Student: The target is a DUF7693 domain-containing protein from Methylobacterium: MNDGDVLEIIRAAMAGSMKAGLVDGGSLPYDGIQAVRIGDWRIRVHLDAGSLDYIDGATAPDGRTWGYREVGGILRGMNAGERRAVQAWLDGVVPV

The starting minibinder is: NKELEKQINFLVKVFGSEKFLHRLHVRVFFRLEERGLLDIANALTYEKFIFLLAKYVKENGVSKKSSKELLAELVDPMASFVVKEMRQ

Backbone model:
């Protein structure tokens, strides 16, 4: 199973075509995992010392799941500019 | 892949969780990138990382320390081990 669907959902959220929110009234941790809703998707982001360093997993609306093996490399495949854009987008996501 | 799962299971017994393995893989990637070794970093898939880490542990052992301490201490030796193994 590949990470293309998850990458597309993240890019859609960054473009503003899908709404995002921090799950369960959460906030972004300095270190650790936070769940983010993007539409009916659930994306788990991991932060290391305040910096988004990898996507830990995803759950589709239909129940399909992706783990680290499938999606953990998404950010490492981006150039530095896109990585910064993802971080900036994430920093603006509010609790739902 | 039964061989990959066998090695992951071994490493989880050593380190306590698969989340440790994910974090170490990511830190080793970025350490290789910092060293200017992006070609090796990009070639270091999670599967390759798992086999190399298992080999490293079998050859060198692991100190009895907290997961936080081990995560900090293993990045440089593991990055160097990856370079040695992947340039053969």
């Amino acid at each position: 199973m590949n990470d293309g669907d998850v990458l597309e959902i993240i890019r859609a959220a960054m473009a503003g075509s899908m709404k995002a929110g921090l799950v369960d009234g959460g906030s972004l941790p300095y270190d650790g995992i936070q769940a983010v809703r993007i539409g009916d998707w659930r994306i788990r982001v991991h932060l290391d010392a305040g910096s988004l360093d990898y996507i830990d997993g995803a759950t589709a609306p239909d129940g399909r799941t992706w783990g680290y093996r499938e999606v953990g490399g998404i950010l490492r495949g981006m150039n530095a500019g896109e990585r910064r854009a993802v971080q900036a987008w994430l920093d603006g996501v509010v609790p739902v | 892949n039964k061989e990959l799962e066998k090695q992951i299971n071994f490493l989880v017994k050593v380190f306590g969780s698969e989340k440790f393995l994910h974090r170490l893989h990511v830190r080793v990637f970025f350490r290789l990138e910092e060293r200017g070794l992006l070609d090796i970093a990009n070639a270091l898939t999670y599967e390759k990382f798992i086999f190399l880490l298992a080999k490293y542990v079998k050859e060198n052992g692991v100190s009895k320390k907290s997961s936080k301490e081990l995560l900090a201490e293993l990045v440089d030796p593991m990055a160097s081990f990856v370079v040695k193994e992947m340039r053969q």

All structures and outcomes here are computed predictions, not assay results.

In R23Y+V26I, binder Arg23 starts against target His46, and Val26 against target Asp53, Tyr54 and Tyr68. Where does this variant stand in predicted binding?

Tutor: Far behind the starting design, which remains the parent. The complex cannot be placed reliably. Lost charge or added bulk on helix 2 could be responsible.

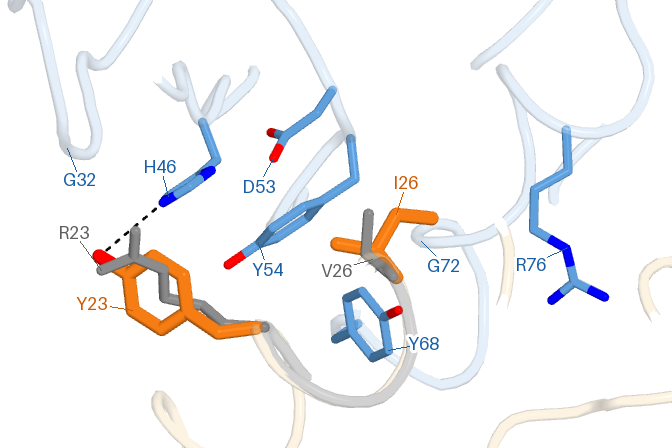
R23Y+V26I near target His46, Asp53 and Tyr54, with old side chains gray, new ones orange and target residues blue. Only one of the repeated predictions is pictured each time, with dashes for its possible hydrogen bonds; a bond that most other predictions lack is treated as absent in the text.

Student: H22Q+F30G+Y46L replaces rings touching the target: His22 at Tyr68, Phe30 at Arg76, and Tyr46 at Tyr68 and Arg69. Does it reduce predicted affinity?

Tutor: Yes, it seems to, so the parent stays. The binding geometry is uncertain. Removing these rings plausibly costs contact surface, but no single substitution can be blamed.

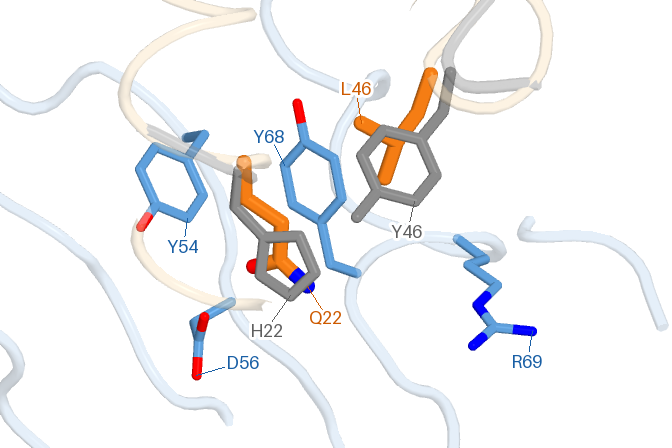
H22Q and Y46L overlaid on the parent's pose, near target Tyr68 and Arg69.

Student: H22K changes only the histidine against target Tyr68. Would it count as affinity-maturing?

Tutor: Yes, predicted affinity rises, and this becomes the parent. Lys22 lies along target Tyr54 and Tyr68 and forms a salt bridge with Asp56. Its hydrocarbon stem probably suits the rings while its charged tip reaches the acid. The binder also shifts: its Lys19 leaves target Asp56, and its Asn42 gains a backbone hydrogen bond with target Arg76.

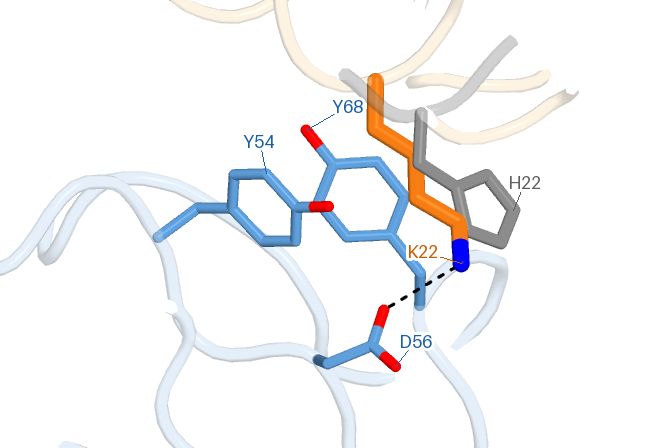
H22K beside target Tyr54, Asp56 and Tyr68.

Student: For E5D+K19E, Glu5 on helix 1 pairs with target Arg69, and Lys19 on helix 2 now rests against target His46. Better, worse or tie?

Tutor: Predicted better, and both substitutions carry forward. Asp5 keeps the salt bridge, while Glu19 hydrogen-bonds to target His46. An acid may suit that histidine better than lysine does, though the substitutions aren't separated.

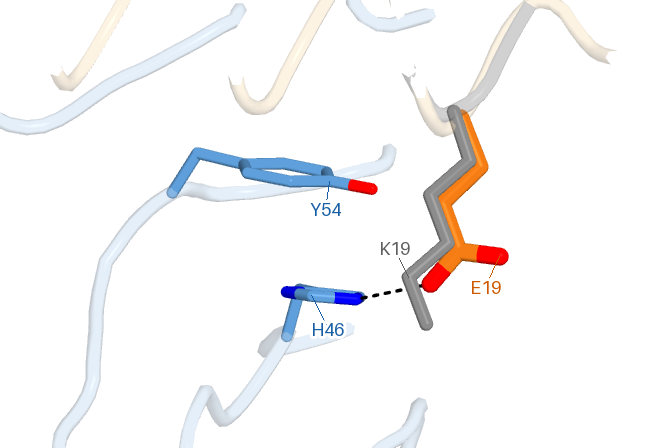
K19E beside target His46 and Tyr54.

Student: V26W enlarges the valine touching target Asp53, Tyr54 and Leu75. Where does it stand against the parent?

Tutor: Behind in predicted binding, so Val26 stays. Tryptophan keeps those neighbors, reaches target Arg76 and hydrogen-bonds to Tyr68. The extra contacts don't explain the loss; perhaps the large ring fits awkwardly.

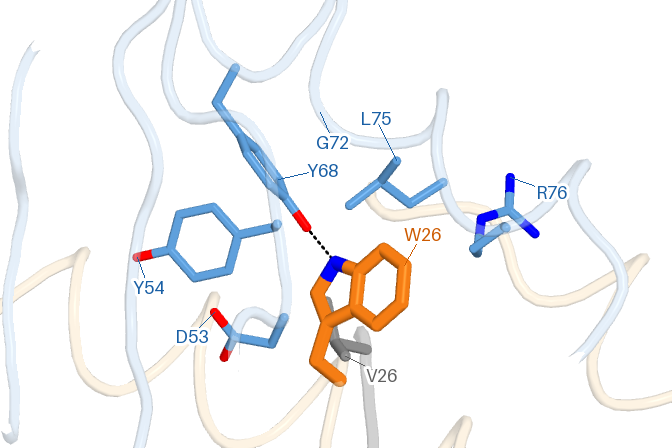
V26W among target Asp53, Tyr54, Tyr68, Leu75 and Arg76.

Student: K22L replaces the lysine that meets target Tyr54, Tyr68 and Asp56. Does predicted affinity fall?

Tutor: Yes, sharply, and Lys22 stays. Leucine still touches both tyrosines but cannot pair with Asp56, suggesting that hydrophobic contact alone is insufficient here.

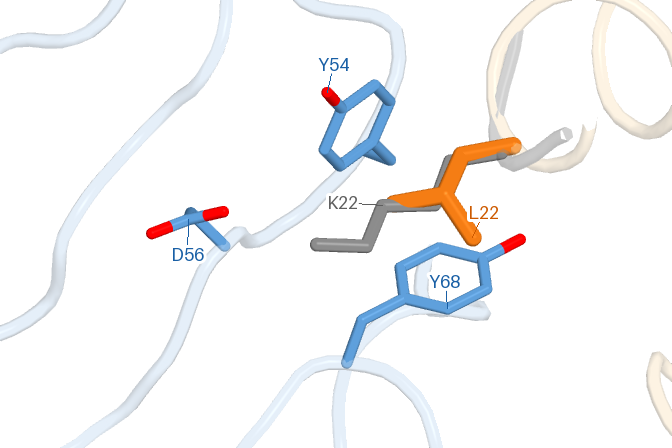
K22L beside target Tyr54, Asp56 and Tyr68.

Student: In N9E+F29Y+L38G, Phe29 lies against target Leu75 and Arg76, while Asn9 and Leu38 have no persistent target partner. Does this mature affinity?

Tutor: No, predicted affinity stays about flat, and the parent is unchanged. Tyr29 keeps target Arg76 but loses Leu75, and Glu9 and Gly38 engage nothing steadily. The substitutions may be neutral or may offset each other.

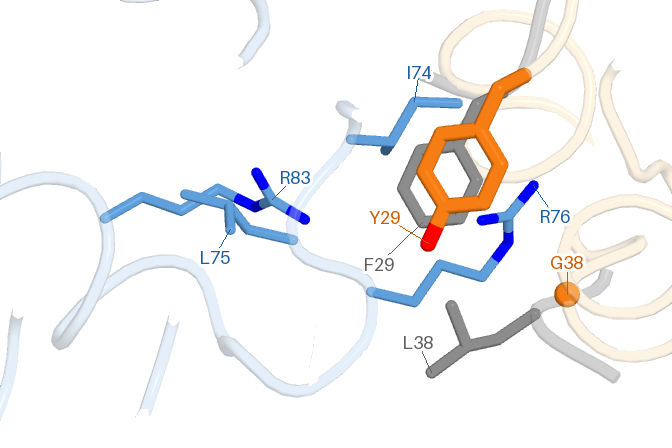
F29Y and L38G with target Leu75, Arg76 and Arg83.

Student: Take L4M+R23Y+R27T. Leu4 grazes target Arg69, Arg23 touches target His46, and both Arg23 and Arg27 form salt bridges with target Asp48. How would you tag it?

Tutor: Predicted much worse, so it is dropped. Tyr23 hydrogen-bonds to target Asp48, while Met4 and Thr27 have no lasting contact. Leaving that acid without its positive partners is a likely cost.

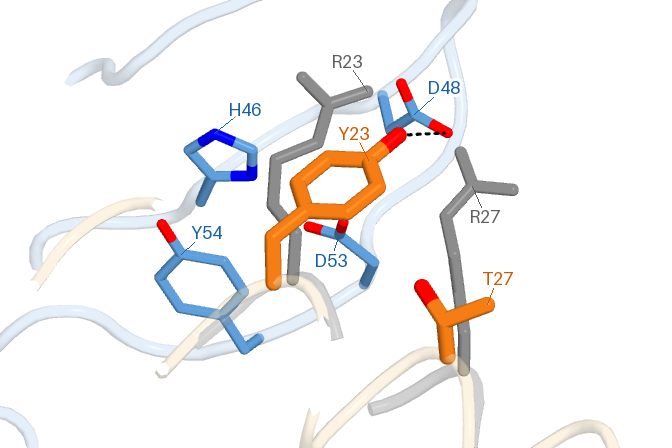
R23Y and R27T near target His46, Asp48 and Asp53.

Student: E19K+E33K+N42G alters Glu19, bonded to target His46; Glu33, paired with target Arg83; and Asn42, against target Arg76. Where does it land?

Tutor: Far behind the parent in predicted binding, and nothing is kept. Lys19 finds target Asp31 but loses the His46 hydrogen bond, Lys33 loses the Arg83 salt bridge, and Gly42 only skims Arg76. Putting positive charge near target Arg83 may contribute.

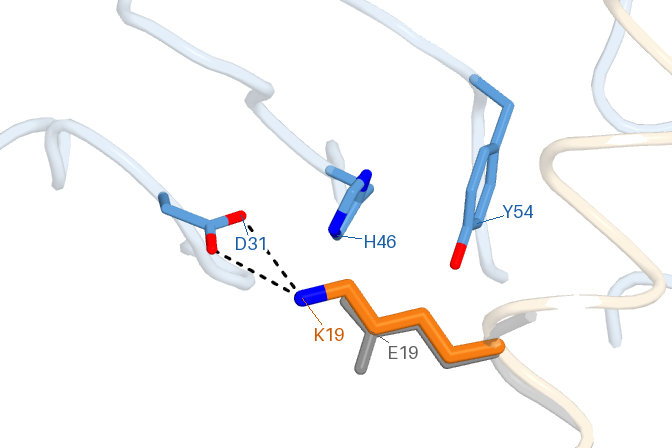
E19K near target Asp31, His46 and Tyr54.

Student: In N9E+H25F+F29Y, Asn9 has no steady partner, His25 hydrogen-bonds to target Tyr68, and Phe29 touches target Leu75 and Arg76. Does it weaken predicted binding?

Tutor: No, predicted binding strengthens, making this the parent. Glu9 remains unengaged, Phe25 brushes target Tyr68 and Arg76, and Tyr29 rests on Arg76. Binder Arg23 gains a salt bridge with target Asp31, and Ala41 a backbone hydrogen bond with target Arg76. The earlier tie shared N9E and F29Y, which points toward H25F, but it also carried L38G, so the credit is uncertain.

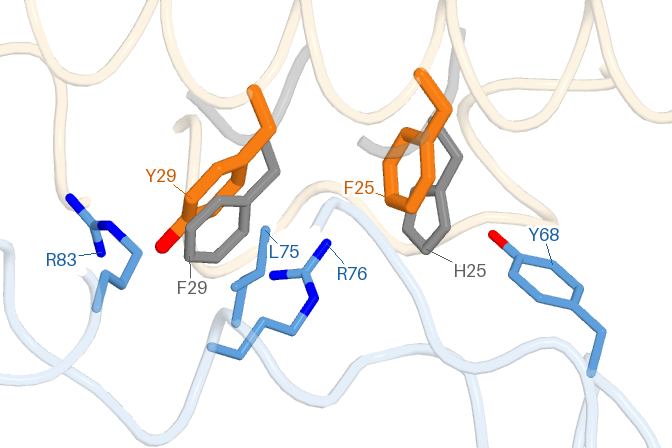
H25F and F29Y near target Tyr68, Leu75 and Arg76.

Student: F30L+N42Y changes Phe30, against target Leu75 and Arg83, and Asn42 on helix 3, with its backbone hydrogen bond to target Arg76. Is that affinity-maturing?

Tutor: No, predicted affinity erodes greatly, and the parent stands. Leu30 loses target Leu75 and hardly reaches Arg83. Tyr42 keeps the backbone bond, but binder Ala41 loses its own. Either substitution could be loosening this patch.

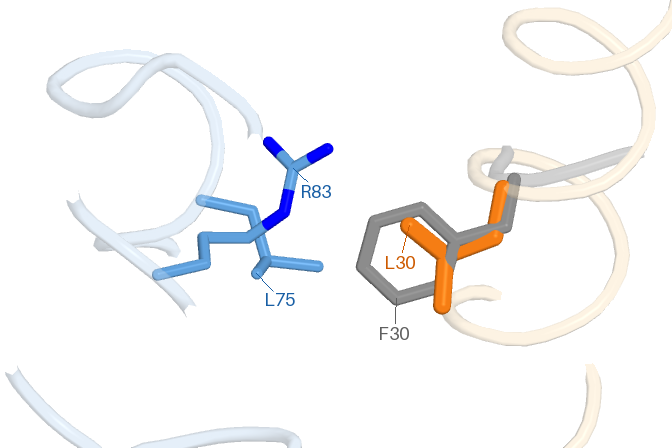
F30L beside target Leu75 and Arg83.

Student: In K22R+F25I+L44K, Lys22 meets target Tyr54, Tyr68 and Asp56, Phe25 brushes target Tyr68 and Arg76, and loop residue Leu44 has a backbone hydrogen bond with Arg76. Which tag fits?

Tutor: Much worse by prediction, so it is discarded. No dependable arrangement of the complex emerges. Keeping a positive charge at position 22 doesn't protect this combination, but arginine itself cannot be judged from it.

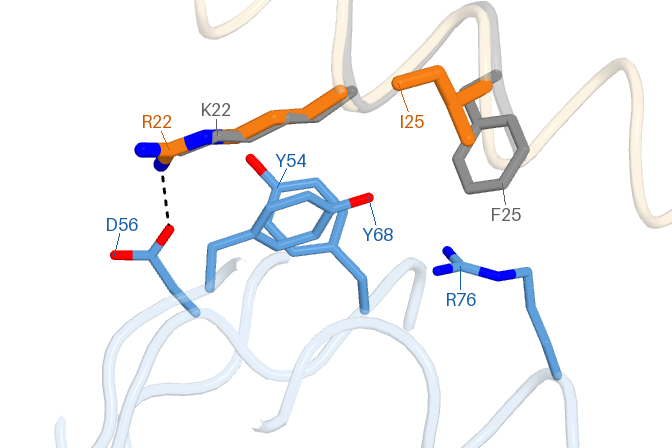
K22R and F25I near target Tyr54, Asp56, Tyr68 and Arg76.

Student: E19H+V26S+L44I changes Glu19 at target His46, Val26 at target Asp53, and Leu44 at target Arg76. How does it compare with the parent?

Tutor: It is predicted to trail far behind and is set aside. His19 trades target His46 for Ile33 and Tyr54, while Ser26 still touches Asp53. Binder positions 41, 42 and 44 all lose their backbone bonds with target Arg76, which may be much of the cost.

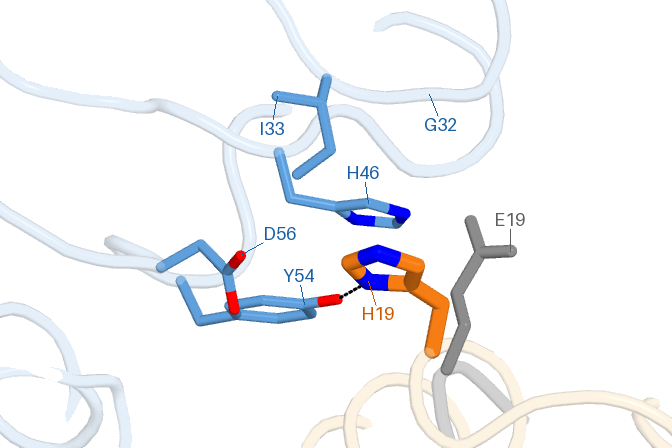
E19H near target Ile33, His46 and Tyr54.

Student: K22M puts methionine in place of the lysine spanning target Tyr54, Tyr68 and Asp56. Does predicted affinity decrease?

Tutor: Yes, steeply, so Lys22 remains. Methionine keeps both tyrosines and adds target Gly72, and binder Glu18 picks up target Tyr68 and Arg69. But the Asp56 salt bridge is gone. As with leucine, the missing charge probably matters most.

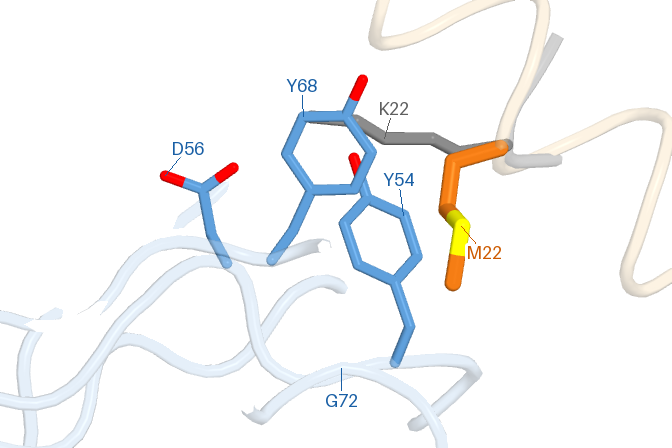
K22M among target Tyr54, Asp56, Tyr68 and Gly72.

Student: N42Y alone replaces the asparagine with the backbone bond to target Arg76. Would it mature affinity?

Tutor: No, predicted affinity drops a long way, and Asn42 stays. Tyr42 makes only glancing contact with Arg76. Since the bond survived in F30L+N42Y, poorly accommodated bulk may explain both results better than that bond does. N42Y is damaging by itself, so F30L's effect remains unknown.

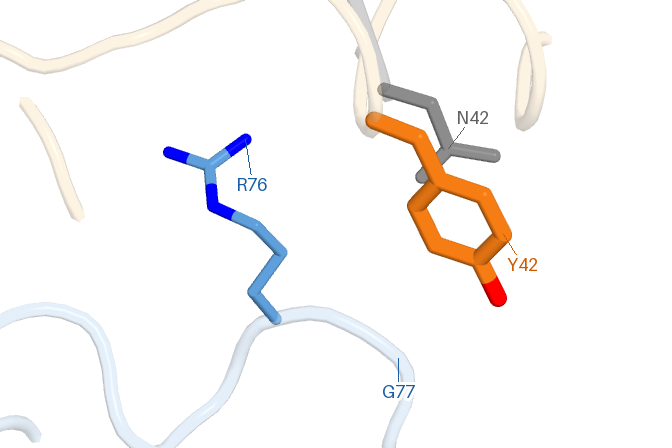
N42Y beside target Arg76 and Gly77.

Student: K22T puts a short polar residue where lysine reaches target Tyr54, Tyr68 and Asp56. Better, worse or tie?

Tutor: Predicted far worse, leaving the parent in place. The binder's placement becomes uncertain. Threonine presumably lacks both the reach for the rings and the charge for the acid.

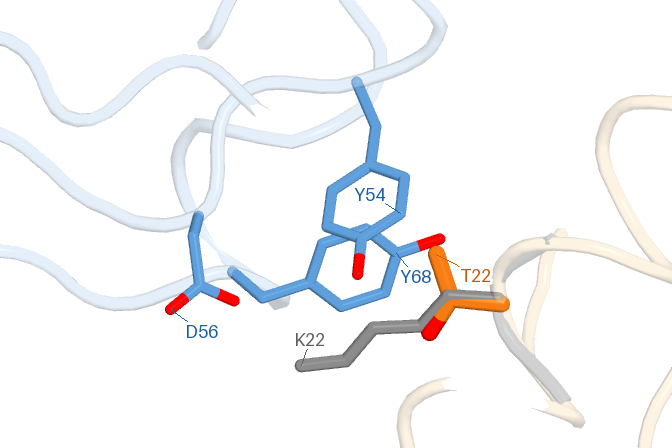
K22T overlaid on the parent's pose, beside target Tyr54, Asp56 and Tyr68.

Student: K22Y+F25L+R27T replaces that same lysine, Phe25 near target Tyr68 and Arg76, and Arg27, paired with target Asp48. Where does it stand?

Tutor: Far behind in predicted binding, so none of it carries forward. There is no trustworthy geometry to inspect, but removing positive partners of target Asp56 and Asp48 together is a plausible cause.

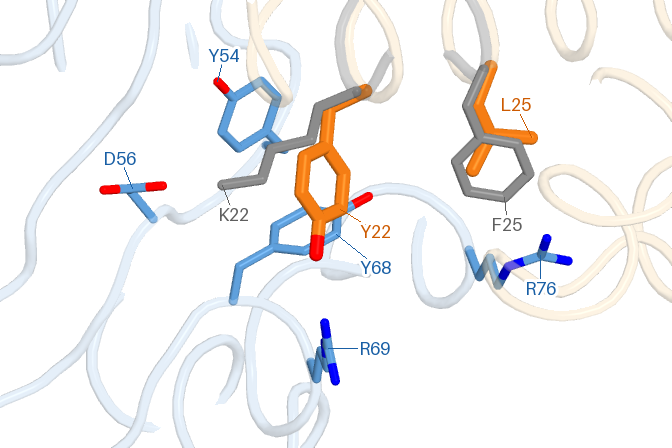
K22Y and F25L overlaid on the parent's pose, near target Tyr54, Asp56, Tyr68 and Arg76.

Student: E19D shortens the glutamate that lies against target His46 and hydrogen-bonds to it. Does it lower predicted affinity?

Tutor: Yes, greatly, so Glu19 stays. Asp19 still hydrogen-bonds to His46 and adds a bond to target Tyr54, but no longer nestles against the histidine. The contacts scarcely explain so large a loss; glutamate's extra length may allow a better fit.

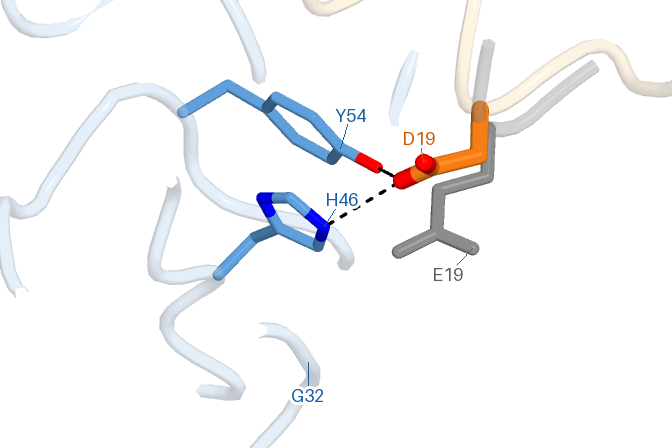
E19D near target His46 and Tyr54.

Student: Which design is best overall?

Tutor: The one carrying E5D+N9E+K19E+H22K+H25F+F29Y, with a confidently modelled interface and far better predicted binding than the start: NKELDKQIEFLVKVFGSEEFLKRLFVRVYFRLEERGLLDIANALTYEKFIFLLAKYVKENGVSKKSSKELLAELVDPMASFVVKEMRQ

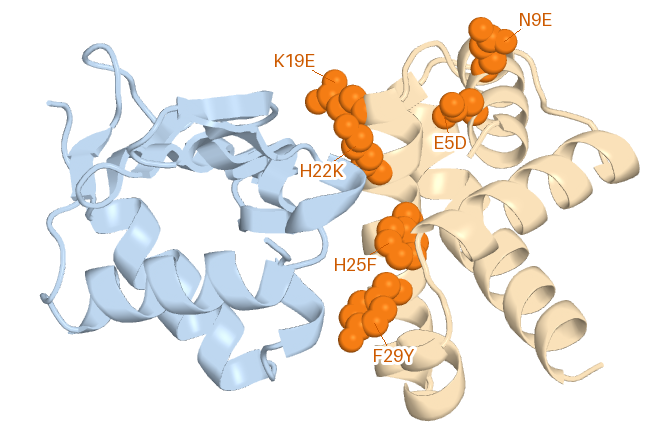
The final complex, target pale blue and binder pale orange, with side chains that differ from the start as orange spheres.

Student: What does this target want from a binder?

Tutor: The predictions favor a helix 2 with matched charge and reach. The firmest evidence is for Lys22, lying across target Tyr54 and Tyr68 to reach Asp56, and for Glu19 rather than aspartate at target His46. Valine at 26, by target Asp53, is preferred over tryptophan, and asparagine at 42 on helix 3 over tyrosine.

Combined substitutions give softer support for Arg23 and Arg27 at the target's Asp31 and Asp48 patch, Glu33 opposite target Arg83, and aromatic rings at 25, 29 and 30 around target Leu75, Arg76 and Arg83. Binder Asp5 meets target Arg69, Tyr46 meets target Tyr68, and positions 41, 42 and 44 hold target Arg76 through backbone hydrogen bonds.

The predictions argue against neutral residues at 22, a shorter acid at 19, large rings at 26 or 42, and trading established salt bridges for additional contacts.